The target is a bacterial transcriptional repressor, possibly a single domain of it: MKKGQTDNSLDIFIEACKKNGLKVTPQRVEIYKELIKLNDHPSATEIYQRIKKKFPHISFDTVNRTLQKLVETGIARLVEDYEDIKRYDGIMERHHHFHCLKCHRIIDVYDKRLEEINIPPVLANQFTVVDTKIVFAGICDQCKK

Our starting design is a minibinder of 63 residues: SEREERYRENIKINKRRIRRLKRILRKVRRKMGGKPEGEKLIKAIKMKIRQYETQVFILEALL

In silico complex, binder last:
Amino acid sequence: MKKGQTDNSLDIFIEACKKNGLKVTPQRVEIYKELIKLNDHPSATEIYQRIKKKFPHISFDTVNRTLQKLVETGIARLVEDYEDIKRYDGIMERHHHFHCLKCHRIIDVYDKRLEEINIPPVLANQFTVVDTKIVFAGICDQCKK
Amino acid sequence: SEREERYRENIKINKRRIRRLKRILRKVRRKMGGKPEGEKLIKAIKMKIRQYETQVFILEALL
């Protein structure tokens, strides 16, 4: 059995697309591959620049619309950020992010305690809460020196 | 493995969120269904449910 991470992730991506009625095209496959390749939370512009080398005629709008569709379906996530630039995450395991306000690093945070946060009674009793997001922002270890 | 345990925990949490959102969706449909503002809210809740259902599917496939 083949254990290449890219092959397994691609098969799962294809099945997730089919489940969501999203056509699997060569362009969409390559966009997803670039999204997960470096684990660097790329912007649509950064994905576009990487993809143009393989698909010289692809438009930015095609890349941008694909990323939006992947977020809408849950195949990718939008990284919560204090900046105006949207960044995307293709990692399937749920996690959270720390944002360095000085160098703009985005660091993955895996901690099960973050998954156990309950909606406070003051909201739960009187409000309809549809979503909760956890964002950490501050100064990273390198910038702290 | 620690990775598999994290995936199983993520699946549990996401399934709980889906159940809660489905309860909210039923209430919103009953109270506001057919109204423009109600239909916007219904669409947003459905999108969140869809996102969590996809994440559960992906995590289960990774196990």

Let's look at the site. The binder lays two helices against the target. Helix 1 runs past the target's charged Glu93, Arg94 and Glu115 toward a loop carrying Thr128, Val129 and Val130. Helix 2 crosses the target's Asn20 and its stretch from Val71 to Ile75, then reaches a nonpolar patch formed by Ile12, Ala16 and Met92.

Every structure and binding outcome here is an in silico prediction, with nothing measured. Each variant is built on the running best and compared with it, and its substitutions carry forward only if it comes out ahead.

## Tyr7Arg + Ile24Gln

We begin with Tyr7Arg + Ile24Gln, which outperforms the starting design in silico. Tyr7 rests against the target's Glu93; arginine keeps that contact and adds a salt bridge. The binder's Arg3 also pairs with Glu93, while its Arg6 stops doing so. Gln24 gives up most of isoleucine's contact with target Thr128. Charge pairing is a plausible explanation, though neither substitution is tested alone. Both carry forward.

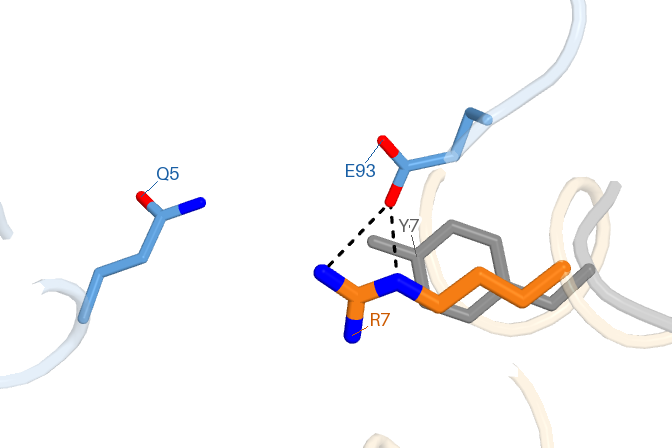
Tyr7Arg near target Gln5 and Glu93, with the old side chain gray, the new one orange and target residues blue. Dashes in these pictures mark polar contacts in a single prediction; the description keeps to bonds found in a majority of the models.

## Gln24Glu

Gln24Glu performs about the same as the running best in silico. Amide and acid alike only graze the target's Thr128, so the added charge seems to have little to act on. We keep Gln24.

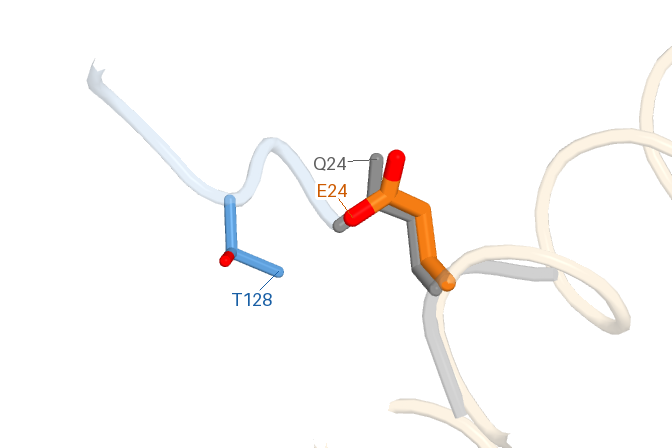
Gln24Glu beside target Thr128.

## Arg6Lys

With Arg6Lys, the prediction hardly moves. Arginine lies against the target's Tyr110, which the shorter lysine scarcely reaches. Elsewhere, the binder gains contact with target Met92 and loses some with Glu72. Arg6 stays, although its packing appears dispensable.

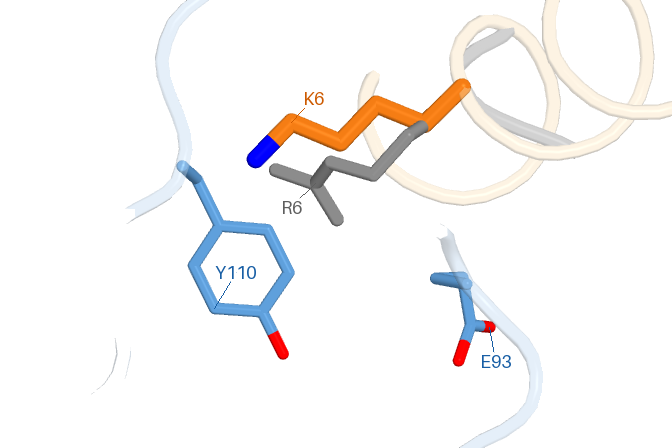
Arg6Lys with target Glu93 and Tyr110.

## Leu21Ser

Leu21Ser also comes out roughly level in silico. Leucine only brushes the target's Val129 and Val130, and serine makes no lasting contact. A hydrogen bond to the Val129 backbone passes from the binder's Arg20 to its Gln24, so neighbors may compensate. Leu21 remains.

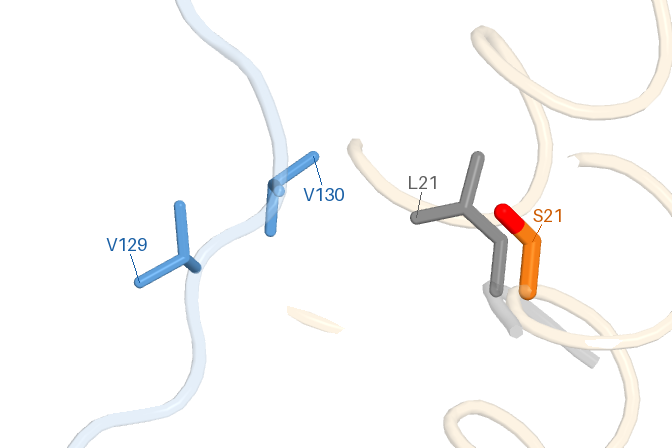
Leu21Ser opposite target Val129 and Val130.

## Ala44Arg + Arg50Glu

On helix 2, Ala44Arg + Arg50Glu underperforms the running best in silico. Position 44 skims the target's Val130 with either side chain. Arg50, however, hydrogen-bonds to the side chain and backbone of target Asn20 and leans on Thr73, while glutamate retains only a faint touch of Thr73. The lost bonds, the reversed charge or the new Arg44 could be responsible. Both substitutions are dropped.

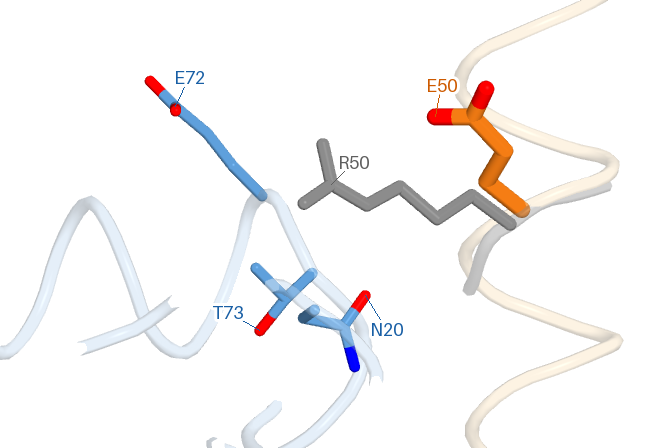
Arg50Glu with target Asn20, Glu72 and Thr73.

## Val28Leu + Gln51Phe

Val28Leu + Gln51Phe underperforms by a wide margin in silico. Position 28 loses only a marginal contact with target Thr128. Phe51 still sits against the target's Gly74, but cannot make glutamine's hydrogen bond to the backbone of Val71. A bulky ring facing polar backbone is the likelier problem, although the pairing leaves that unproven.

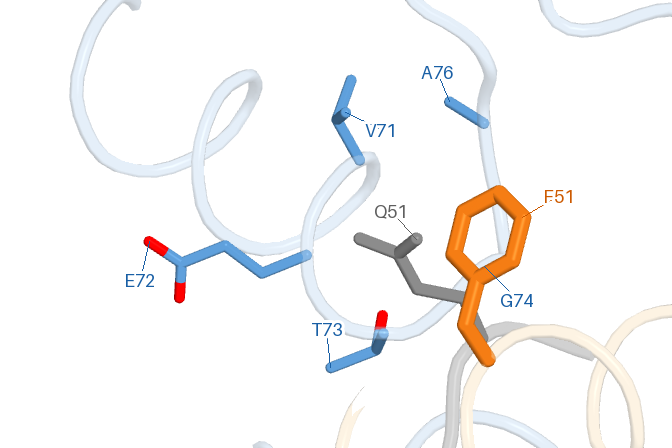
Gln51Phe alongside target Val71 through Gly74.

## Thr54His + Leu59Thr

In silico, Thr54His + Leu59Thr greatly underperforms the running best. Thr54 nestles against target residues Thr73 to Ile75, hydrogen-bonding to Asn20 and the Thr73 backbone, and Leu59 covers target Met92. The variant cannot be placed reliably on the target, so we have no new contacts to read. Crowding by histidine and loss of leucine's nonpolar surface are both possible causes.

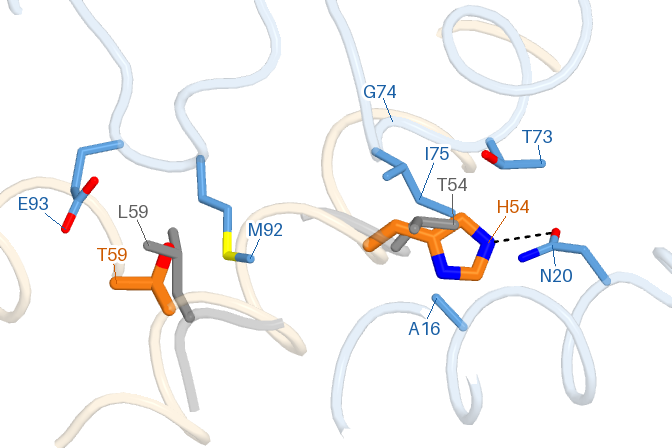
Thr54His + Leu59Thr with target Asn20, Thr73 through Ile75, and Met92.

## Arg3Gln

Arg3Gln makes no clear difference in silico. The salt bridge from this position to the target's Glu93 disappears, leaving a glancing contact. Perhaps the binder's Arg7 is partner enough for that acid. We retain Arg3.

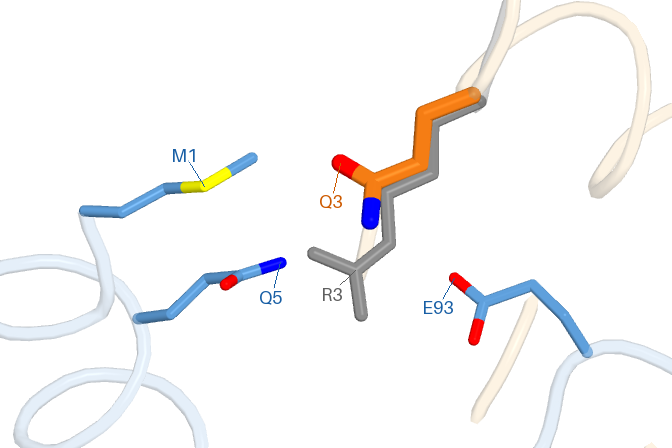
Arg3Gln near target Met1, Gln5 and Glu93.

## Thr54Tyr

Thr54Tyr underperforms heavily in silico. Tyrosine still meets the target's Gly74, but loses the hydrogen bonds to Asn20 and Thr73 and the close fit against Thr73 and Ile75. Even helix 1 shifts its contacts, with the binder's Asn10 releasing the backbone of target Arg94. This time position 54 changes alone, and the ring appears too large for the space.

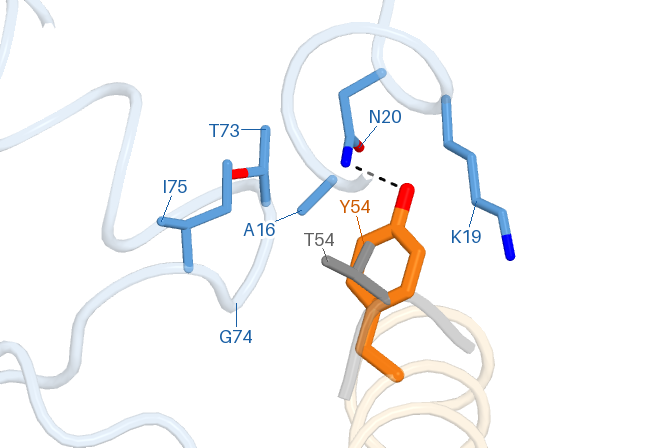
Thr54Tyr among target Asn20, Thr73, Gly74 and Ile75.

## Arg17Asp

The charge reversal Arg17Asp outperforms the running best in silico. Arg17 forms a salt bridge with the target's Glu115, but also presses against its positively charged Arg94. Aspartate pairs with Arg94 instead, and the binder's Ile13 and Asn14 engage that residue too. Turning repulsion into attraction seems to outweigh losing the Glu115 bridge. Asp17 carries forward.

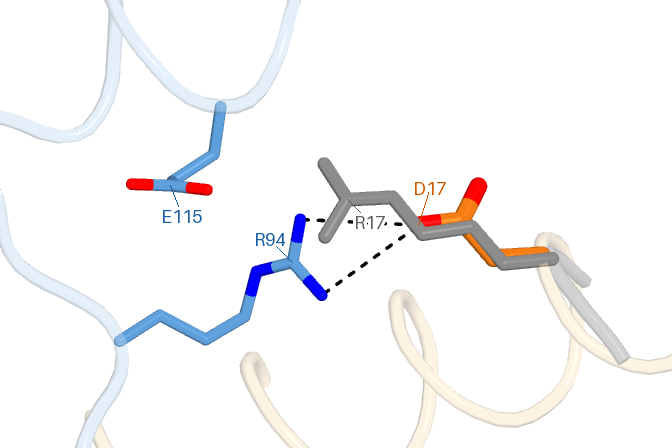
Arg17Asp with target Arg94 and Glu115.

## Asn10Ser

Next is Asn10Ser, and it outperforms in silico as well. Serine preserves asparagine's hydrogen bond to the backbone of target Arg94 and adds packing against Glu93. The binder's Glu9 now reaches target Lys112, and its Arg16 bonds to the backbone of target Glu115. A smaller side chain may let the helix settle more snugly. Ser10 joins the running best.

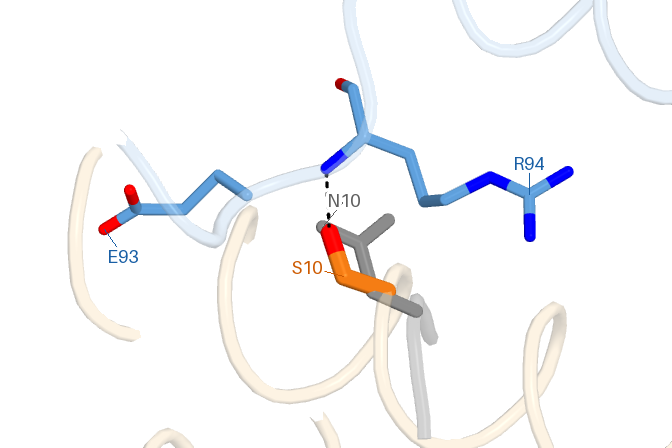
Asn10Ser beside target Glu93 and Arg94.

## Ile13Val + Gln24Glu

Ile13Val + Gln24Glu roughly matches the running best in silico. Valine, one carbon smaller, stays against the target's Glu115 but loses Arg94, while position 24 remains at the fringe near target Thr128. The trimmed packing seems tolerable, but neither substitution is adopted.

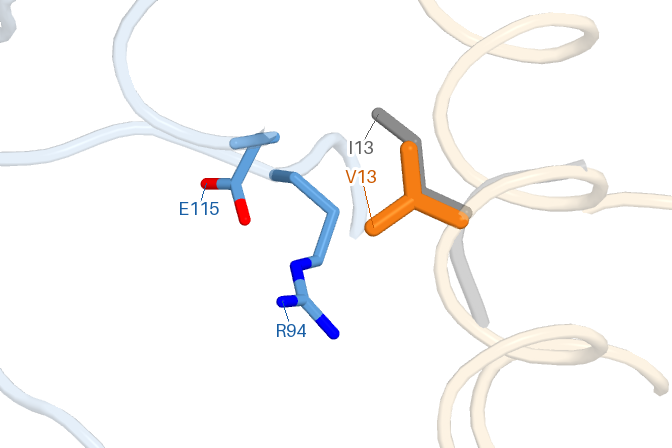
Ile13Val with target Arg94 and Glu115.

## Arg50Thr

Arg50Thr leaves predicted binding about unchanged, so Arg50 stays. Threonine gives up the hydrogen bonds to target Asn20 and only skims that residue and Thr73. Now think back to Ala44Arg + Arg50Glu: losing those bonds looks insufficient to explain its decline. A negative charge near the target's Glu72, or Arg44 itself, may have mattered more.

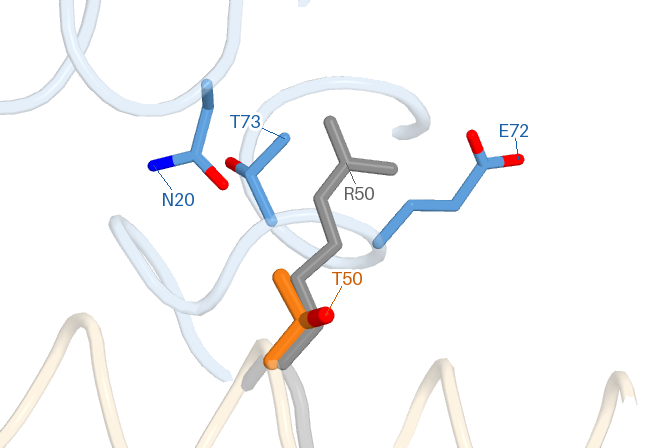
Arg50Thr near target Asn20, Glu72 and Thr73.

## Arg16Asn

For Arg16Asn, the in silico result is essentially a tie. Arginine bonds to the backbone of target Glu115 but sits near the like-charged Arg94. Asparagine has no stable contact, so a lost attraction and a relieved repulsion may cancel. Arg16 remains.

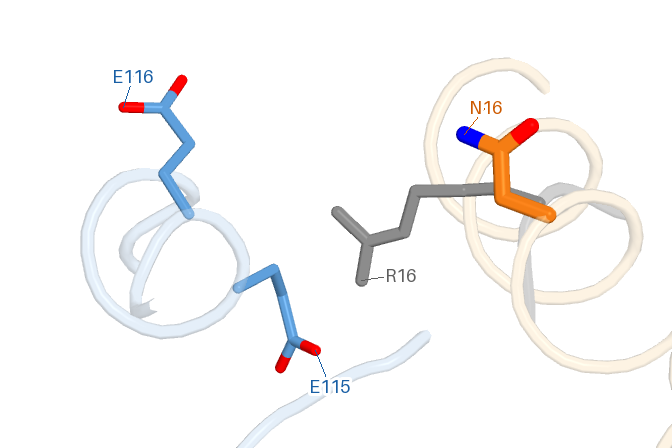
Arg16Asn opposite target Glu115 and Glu116.

## Ile58Trp

Ile58Trp is on a par with the running best in silico. Tryptophan keeps isoleucine's contacts with the target's Ile12, Ala16, Ile75 and Met92, and extends to Phe13 and Tyr32. The patch apparently has room, but the contacts don't explain why wider coverage brings no gain. We keep Ile58.

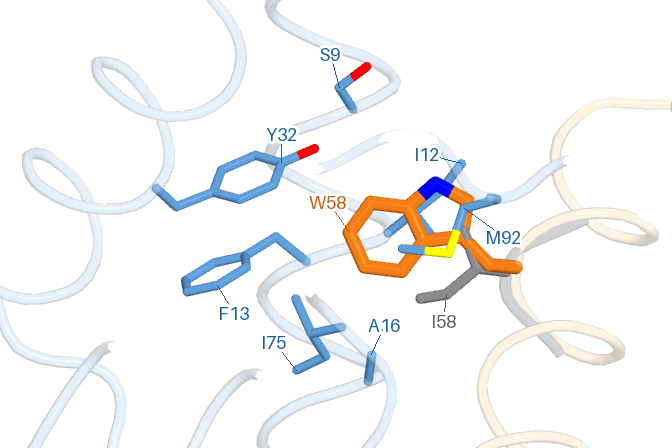
Ile58Trp among target Ile12, Phe13, Ala16, Tyr32, Ile75 and Met92.

## Ser10Tyr

Ser10Tyr sharply underperforms in silico. Tyrosine retains serine's contacts with the target's Glu93 and Arg94, including the backbone hydrogen bond. The losses lie elsewhere: the binder's Arg3 and Arg6 no longer rest on Glu93, and its Gln55 leaves target Met92. We can infer that bulk here disturbs the surrounding fit.

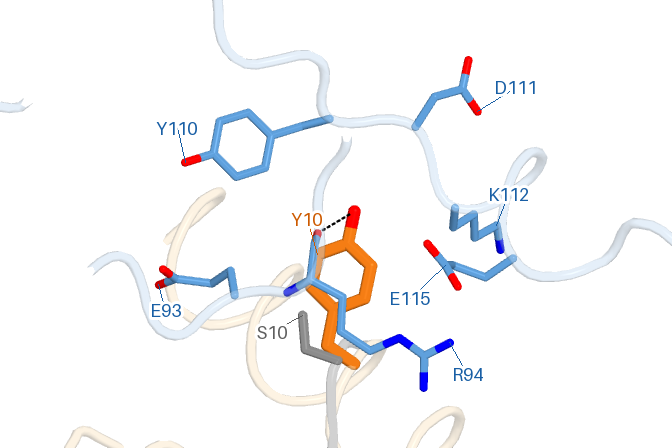
Ser10Tyr with target Glu93, Arg94, Tyr110 and Glu115.

## Thr54Ser

Thr54Ser holds about even in silico. Serine loses packing against the target's Thr73 and Ile75, yet preserves the hydrogen bonds to Asn20 and the Thr73 backbone. Set beside tyrosine, this suggests that a hydroxyl on a short side chain matters more than threonine's methyl group. Thr54 stays.

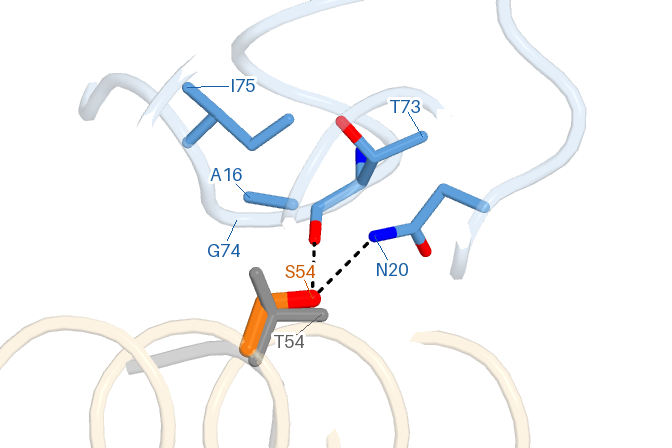
Thr54Ser beside target Asn20, Thr73, Gly74 and Ile75.

## What the predictions favor

The overall best carries Tyr7Arg + Asn10Ser + Arg17Asp + Ile24Gln and far outperforms the starting design in silico: SEREERRRESIKINKRDIRRLKRQLRKVRRKMGGKPEGEKLIKAIKMKIRQYETQVFILEALL

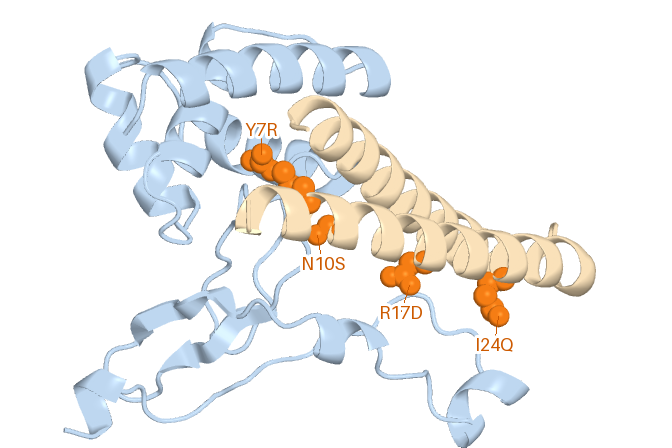
The final complex, with the target pale blue, the binder pale orange and side chains that differ from the start as orange spheres.

So what does this target want? On binder helix 1, the predictions favor a close, complementary fit around the target's Glu93 and Arg94. That means a small residue such as serine at position 10, and aspartate over arginine at 17. Arginine at 7 probably helps, though its gain is shared with Ile24Gln. The substitutions tried at 3, 6, 13, 16 and 21 matter little, as does the choice of glutamine or glutamate at 24.

On binder helix 2, the predictions favor threonine or serine at 54, bonding to target Asn20 and Thr73, and probably glutamine at 51 to satisfy the target's backbone. Position 58 suits a nonpolar side chain, with no advantage from enlarging it. Position 50 accepts arginine or threonine, while glutamate is suspect.

Above all, the predictions argue against bulky rings at binder positions 10 and 54, and probably 51, where compact polar side chains meet the target's backbone.